Mutations in a nanobody against a SnoaL-like protein

The target is a SnoaL-like domain-containing protein from Actinomycetes: MGSIRAPSTDGTPKMSNHQLSNRTETVTESPADVVRGLYDALGKGDVPGVLARLAPEVIVDEPNQLPYGGVHQGREVFVQSVLGAMMGYAAVAITDAEVFEGPAGVVGTLTGTLTAHTTGEQYPLTMVEIHQVEDGLVGKIDVYLKNPHDLAAFYARAEAGTR

The starting nanobody, numbered sequentially rather than by an antibody scheme: EVQLVESGGRLVRTGGSLRLSCAASGYTFPGAAMGWFRQAPGKEREVVAAIWGGGSLTWYADSVKGRFTISRDNAKNTVYLQMNSLKPEDTAVYYCARAKRPTGGLNFADAENYWGQGTQVTVSS

This is the structural model for those sequences.
Amino acid sequence: MGSIRAPSTDGTPKMSNHQLSNRTETVTESPADVVRGLYDALGKGDVPGVLARLAPEVIVDEPNQLPYGGVHQGREVFVQSVLGAMMGYAAVAITDAEVFEGPAGVVGTLTGTLTAHTTGEQYPLTMVEIHQVEDGLVGKIDVYLKNPHDLAAFYARAEAGTR
Amino acid sequence: EVQLVESGGRLVRTGGSLRLSCAASGYTFPGAAMGWFRQAPGKEREVVAAIWGGGSLTWYADSVKGRFTISRDNAKNTVYLQMNSLKPEDTAVYYCARAKRPTGGLNFADAENYWGQGTQVTVSS
């Protein structure tokens, strides 16, 4: 075991006394903190907070198998066509989210439960998202599921329960 | 068969307030988007506000942000539009719409929605 990894600094943004000066307009968040803030806003249903963390022309790439699959451009499109569709099928409860920053972007892992509105069926959701953060805003989200066909089947069952 | 019935449209003065209601009869998908559109004379129908996910998500056109509030009462299968600080530009027929599917877009395809008959809102100087 070589050295212990480099001494950790707290990953929490530091609010020092000099940030209370005349120049306290903005605190530069790390890319990881931007994504943590996005996940927090999503978990709270805070749509203004979600929009504030996304670039106006954000690209969101969802697994093609899903009813909202494919590439979506624009933060309003993301809210309307991705979040809206997902929450239209099911109540979403995210129970754990972890964020990792690396050279390829900021990776988020999400664990939670979907509960179909029509049937009450629960689906355990685990997904991985890779975010590209530039200038404090998320500009791209690539979404990955281990078993996207299983989730698509869950959505199909949820939709069939209305017919 | 699904029917949407709007109510509450009337004449009000500039700066006034108005609440529109839209009750649905028949089965509709519970999490599907619901919304309000408007059509002013000589203009295309435009989306004003939308609500998704059982009420978890809302969206507003820039022209109405901060003045209009969309809400829903799931027990009554009803969506509301609270309209404050009304301007003459808000004069239009207001339509309730409800997506047939969770992925149905209120913004694009009329055939993907159920529609109400409309209620007239007139804002005088």
């Amino acid at each position: 075991m070589g050295s212990i990894r480099a001494p950790s600094t707290d990953g929490t943004p530091k609010m020092s006394n000099h940030q209370l000066s005349n120049r306290t307009e903005t605190v530069t968040e790390s890319p990881a903190d931007v994504v943590r803030g996005l996940y927090d806003a999503l978990g709270k249903g805070d749509v203004p907070g979600v929009l504030a963390r996304l670039a106006p022309e954000v690209i969101v790439d969802e697994p093609n198998q899903l009813p909202y699959g494919g590439v979506h451009q624009g933060r309003e499109v993301f809210v309307q066509s991705v979040l809206g569709a997902m929450m239209g099928y099911a109540a979403v409860a995210i129970t754990d989210a972890e964020v990792f920053e690396g050279p390829a972007g900021v990776v988020g892992t999400l664990t939670g439960t979907l509960t179909a509105h029509t049937t009450g069926e629960q689906y355990p959701l685990t997904m991985v998202e890779i975010h590209q953060v530039e200038d404090g805003l998320v500009g791209k989200i690539d979404v990955y599921l281990k078993n996207p066909h299983d989730l698509a089947a869950f959505y199909a069952r949820a939709e069939a329960g209305t017919r | 068969e699904v029917q949407l019935v709007e109510s509450g449209g009337r004449l009000v003065r500039t700066g006034g307030s108005l609440r529109l209601s839209c009750a649905a009869s028949g089965y509709t998908f519970p999490g599907a988007a619901m919304g309000w559109f408007r059509q002013a004379p000589g203009k295309e129908r435009e989306v004003v506000a939308a609500i998704w996910g059982g009420g978890s998500l809302t969206w507003y056109a820039d022209s109405v942000k901060g003045r209009f509030t969309i809400s829903r009462d799931n027990a009554k299968n009803t969506v509301y539009l609270q309209m404050n600080s009304l301007k003459p530009e808000d004069t239009a027929v207001y339509y309730c719409a409800r997506a047939k599917r969770p992925t149905g877009g209120l913004n694009f395809a009329d055939a993907e929605n159920y529609w109400g008959q409309g209620t007239q809102v007139t804002v005088s100087s």

Nothing here is measured: all structures and effects on binding are a model's predictions.

1. The binder's P102, in CDR3, rests against the target's G88 and Y89. Does P to H at position 102 make the association less stable? Result: Yes, it is predicted to be far less stable, and the starting design remains the incumbent. The model finds no reliable placement for the variant. Proline probably shapes the loop and fits a space too tight for histidine.

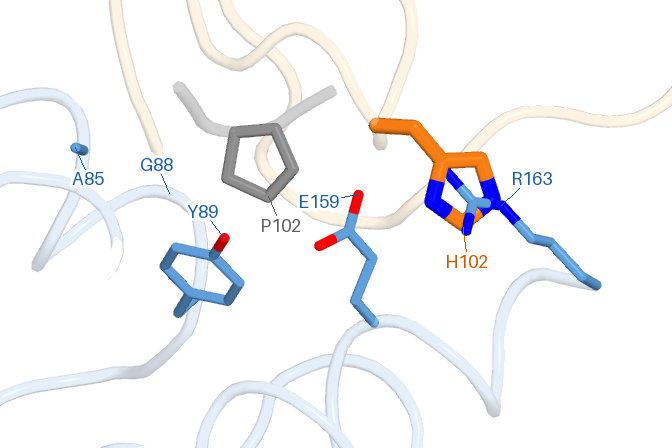
P to H at position 102, overlaid on the earlier pose, with the old side chain gray, the new one orange, and target residues including G88 and Y89 blue. Each close-up shows one of several predicted models, with close polar atoms joined by dashes; the text goes by what most predictions agree on, which may be fewer bonds.

2. The binder's W59, in CDR2, grazes the target's E76 and Q80, while L106, in CDR3, has no consistent partner. Would a variant with W to Y at position 59 and L to K at position 106 beat the incumbent at binding? Result: Yes, by prediction, and it becomes the incumbent. Y59 settles against E76 and Q80, and K106 makes a backbone hydrogen bond to target S81. The binder's N107 and F108 also engage Q80, while its T103 leaves target Y89. A closer fit along this helix may explain the gain, but neither mutation can be credited alone.

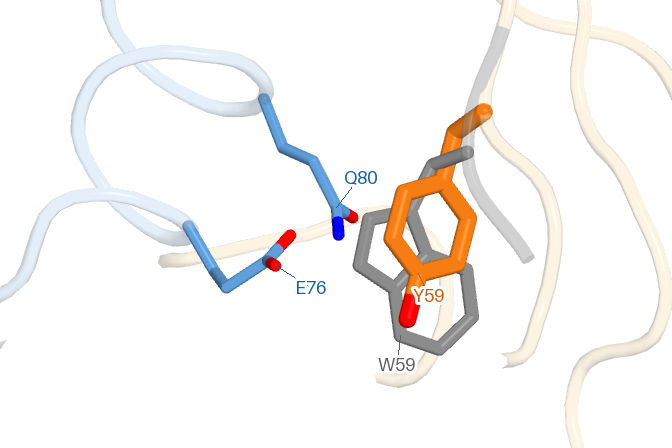
W to Y at position 59, with target E76 and Q80.

3. The binder's W52, in CDR2, lies against target Q80 and G84. What happens to binding with W to K at position 52? Result: Predicted binding drops sharply, and the incumbent stays. No dependable bound arrangement emerges. Glycine leaves the helix surface exposed, and a broad ring presumably covers it better than a flexible, charged chain.

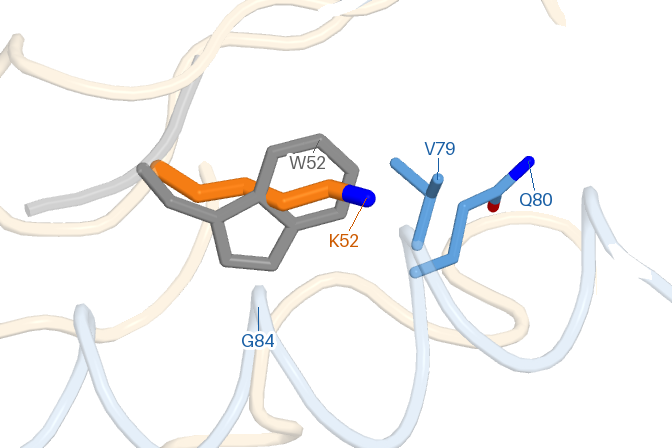
W to K at position 52, overlaid on the earlier pose, with target V79, Q80 and G84.

4. The binder's Y59 leans on target E76 and Q80. Does Y to K at position 59 give better affinity than the incumbent has? Result: No, predicted affinity is much poorer, so tyrosine stays. The model cannot place this variant with any certainty. Although lysine could pair with E76, the site seems to need an aromatic surface more than an opposite charge.

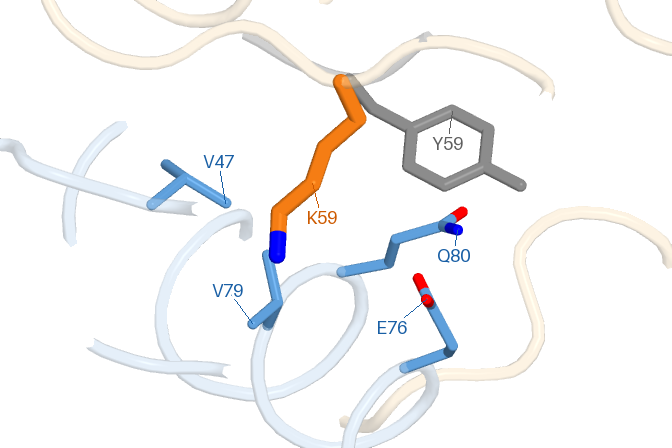
Y to K at position 59, overlaid on the earlier pose, with target E76 and Q80.

5. The binder's T58, in CDR2, brushes target V47, and F108, in CDR3, makes a backbone hydrogen bond to target Q80. Do T to L at position 58 and F to Y at position 108 make the association less stable? Result: Yes, far less stable in the model, and neither is kept. The variant has no well-defined binding position. Either the larger leucine or the added hydroxyl might disturb a loop, and this trial cannot separate them.

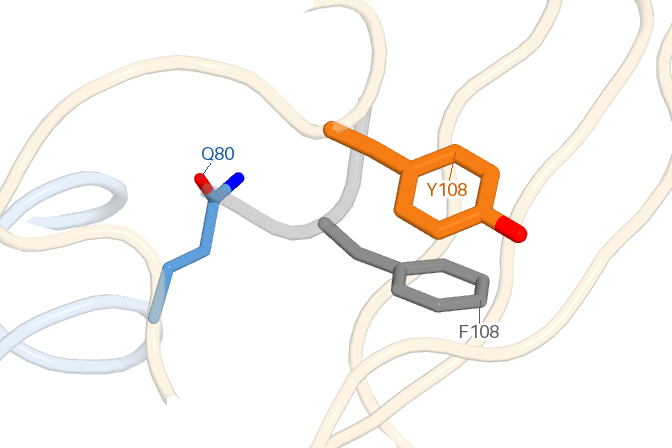
F to Y at position 108, with target Q80.

6. The binder's G54, in CDR2, makes no lasting contact with the target. If built, would a variant with G to D at position 54 outbind the incumbent? Result: It is expected to, and it takes over as incumbent. D54 only skims target H117. A polar attraction to histidine is possible, but so light a contact does not explain the gain.

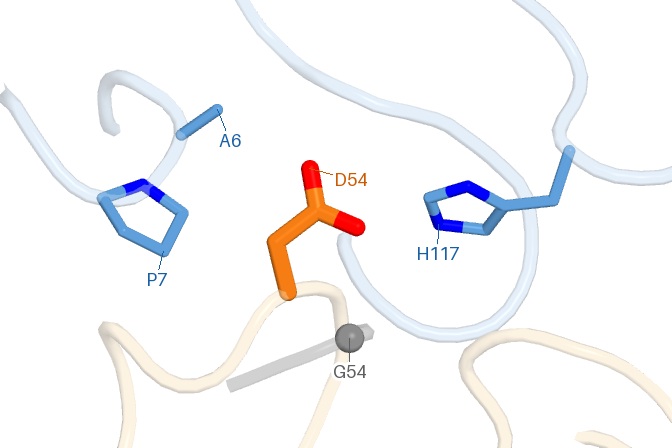
G to D at position 54, with target A6, P7 and H117.

7. The binder's R101, in CDR3, forms a salt bridge with target E159. What happens to binding with R to Y at position 101? Result: It is predicted to stay about level, so the incumbent keeps arginine. Y101 lies against E159, and binder F29, P102 and T103 gain contacts with target Y89, A85 and P67, respectively. Binder G105 and N107 lose backbone hydrogen bonds to target S81, while binder D62 no longer sits near the like-charged target E76. These gains and losses may cancel.

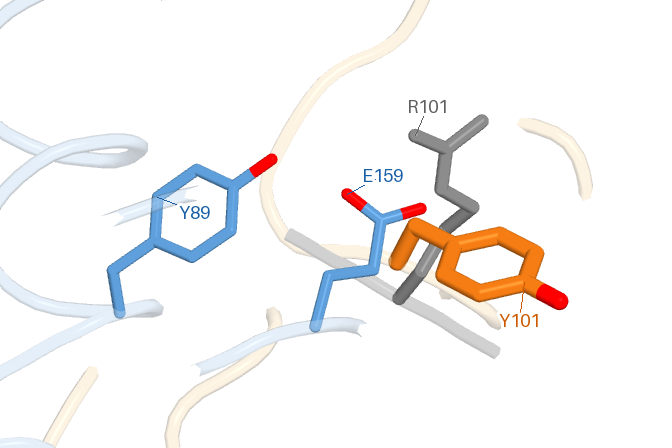
R to Y at position 101, with target Y89 and E159.

8. The binder's A32, in CDR1, just reaches target G88. Does A to G at position 32 improve on the incumbent's affinity? Result: No, computed affinity is poorer, and alanine stays. G32 still grazes G88; binder T103 gains target A85, while G105 and N107 lose hydrogen bonds to target S81. The local contact explains little, though glycine may loosen the loop.

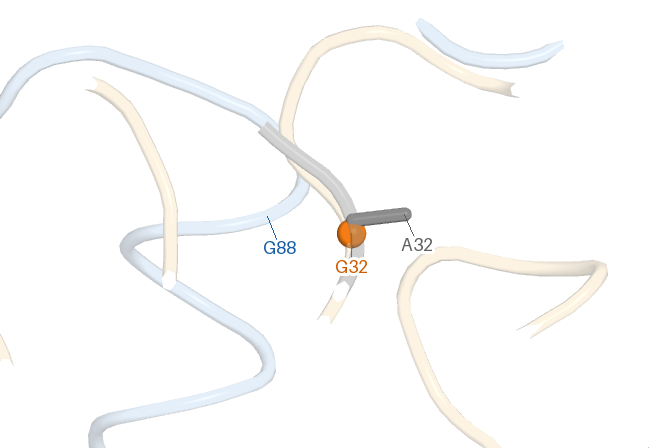
A to G at position 32, with target G88.

9. The binder's F29, in CDR1, sits against target T118 and E159. Does F to T at position 29 make the association less stable? Result: No, modelled stability is about the same, and the incumbent stands. T29 has no regular partner, binder P102 picks up target E159, and G105 and N107 again lose their bonds to target S81. The ring apparently contributes less than its contacts suggest.

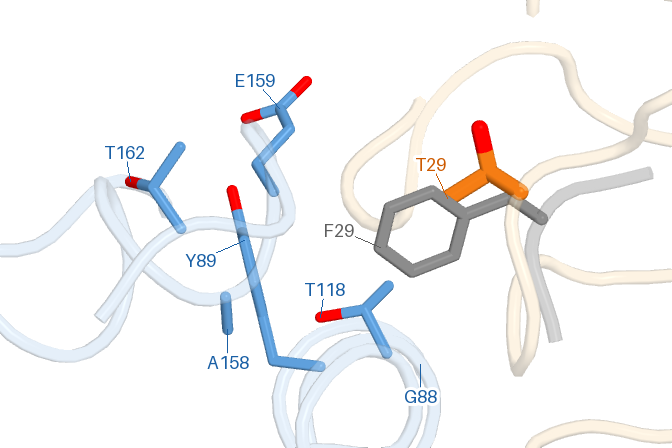
F to T at position 29, with target T118, E159 and T162.

10. The binder's G104, in CDR3, lightly touches target P67, Y68 and A85. Would a variant with G to L at position 104 beat the incumbent at binding? Result: Yes, the model expects so, and this is the new incumbent. L104 presses against target Q80, and binder F29 and T103 gain target Y89 and P67, respectively. The added packing plausibly outweighs the hydrogen bonds that G105 and N107 lose with target S81.

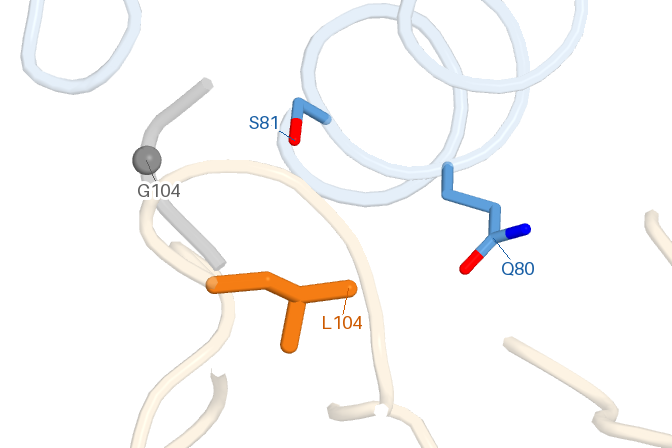
G to L at position 104, with the old binder overlaid on the new pose beside target Q80 and S81.

11. The binder's R101 still pairs with target E159. What happens to binding with R to W at position 101? Result: It is predicted to fall steeply, and the incumbent stays. No convincing complex forms in the model. Since tyrosine is tolerated in an earlier incumbent, tryptophan's bulk is a likelier cause than the missing charge alone.

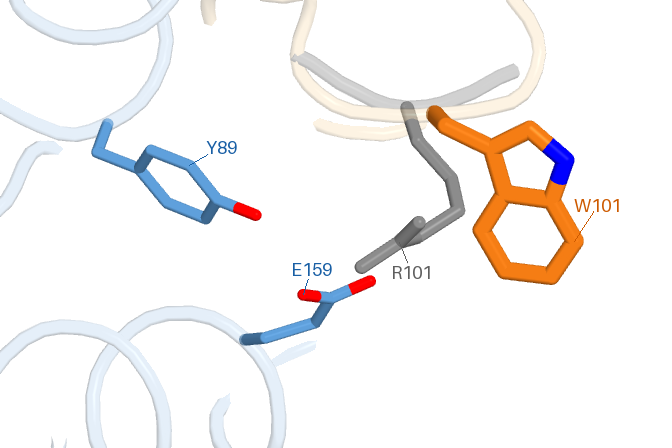
R to W at position 101, overlaid on the earlier pose, with target Y89 and E159.

12. The binder's W52 covers target Q80 and G84. Does W to Y at position 52 give better affinity than the incumbent has? Result: No, predicted affinity is poorer, so tryptophan stays. Y52 touches the same residues. A smaller ring probably covers them less fully, which fits a milder loss than with lysine.

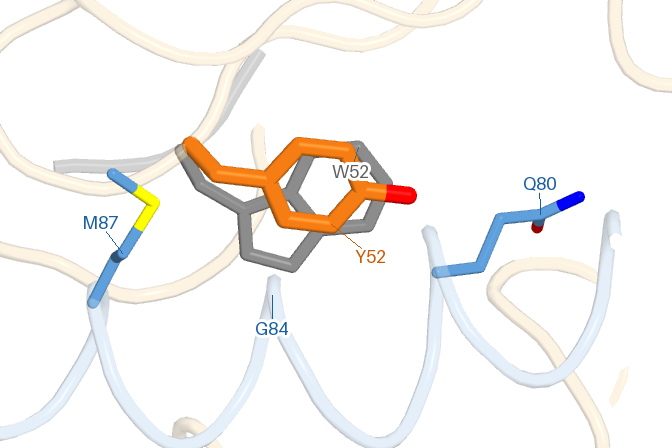
W to Y at position 52, with target Q80, G84 and M87.

13. In the binder's CDR1, F29 contacts target Y89, T118, E159 and T162, and P30 contacts target H117 and T118. Do F to P at position 29 and P to M at position 30 make the association less stable? Result: Yes, computed stability declines, and neither is kept. P29 only brushes T162, M30 retains just H117, and binder Y59 leaves target E76. Shifting the proline may reshape the loop, but neither mutation is tested alone.

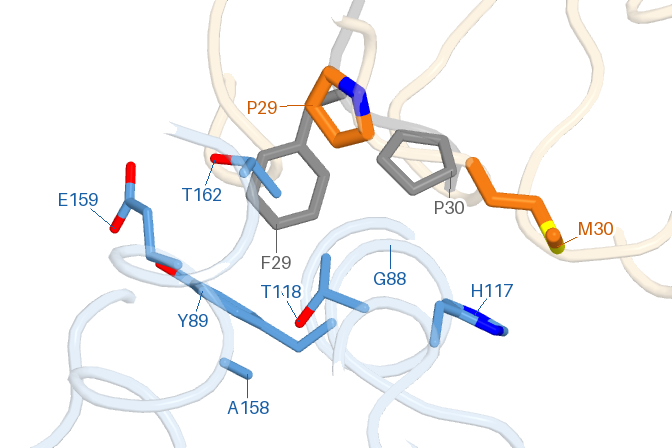
F to P at position 29 and P to M at position 30, with target H117, T118 and T162.

14. The binder's L57, in CDR2, nestles against target L83 and M87. Would a variant with L to S at position 57 outbind the incumbent? Result: No, it is predicted to fall far short, and leucine stays. The model settles on no clear binding arrangement. Small, polar serine probably leaves this hydrophobic patch uncovered.

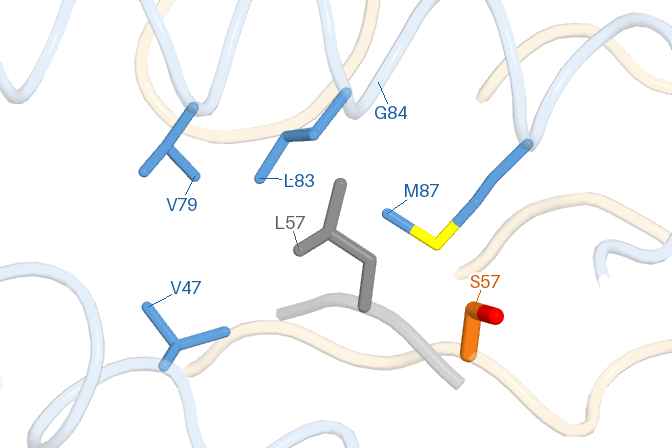
L to S at position 57, with target V47, L83 and M87.

15. The binder's G31, in CDR1, skims target M87, G88 and H117. What happens to binding with G to Q at position 31? Result: Predicted binding goes down, and the incumbent stays. Q31 lies against H117 and hydrogen-bonds to it. However, binder L57 trades target L83 for V79, Y59 loses E76, and L104 loses Q80. Making room for glutamine seems to shift the binder along the helix.

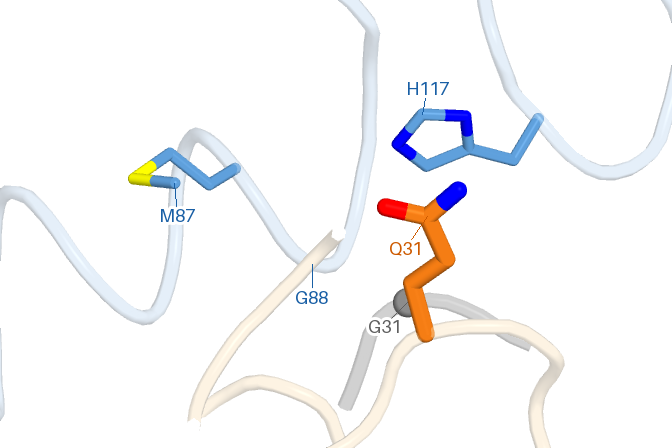
G to Q at position 31, with target M87, G88 and H117.

The best design overall carries G to D at position 54, W to Y at position 59, G to L at position 104 and L to K at position 106. It is predicted to bind far better than the start, with a well-defined modelled interface.

Its sequence: EVQLVESGGRLVRTGGSLRLSCAASGYTFPGAAMGWFRQAPGKEREVVAAIWGDGSLTYYADSVKGRFTISRDNAKNTVYLQMNSLKPEDTAVYYCARAKRPTLGKNFADAENYWGQGTQVTVSS

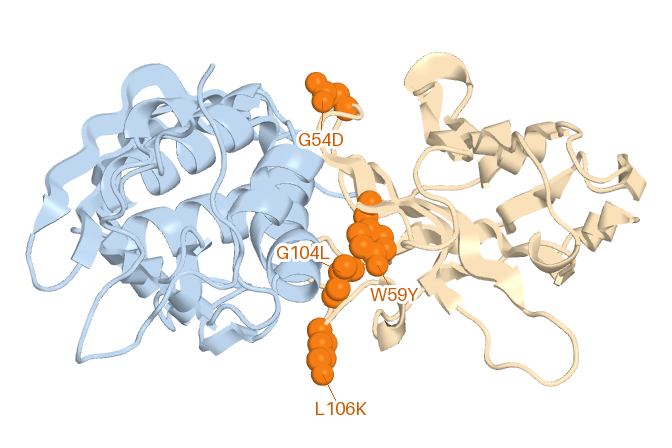
The whole final complex, with the target pale blue, the binder pale orange, and side chains that differ from the start as orange spheres.

What does this target want from a binder? The predictions favor close coverage of its helical surface from E76 to Y89, especially Q80. In the binder's CDR2, that means a large aromatic at 52 over Q80 and G84, a hydrophobic side chain at 57 against L83 and M87, and an aromatic at 59 beside E76 and Q80. Aspartate at 54 is favored for unclear reasons.

In CDR3, they favor proline at 102 against target A85, G88 and Y89, and leucine at 104 on Q80. Backbone hydrogen bonds link binder K106 and F108 to the helix, though K106 is tested only alongside Y59. Position 101 accepts arginine or tyrosine beside target E159, and position 29 in CDR1 accepts phenylalanine or threonine.

The predictions argue most strongly against lysine at 52 or 59, serine at 57, tryptophan at 101, histidine at 102, and leucine at 58 combined with tyrosine at 108. They also favor leaving binder P30, G31 and A32 as they are, since even a new hydrogen bond there can come at the cost of packing on the helix.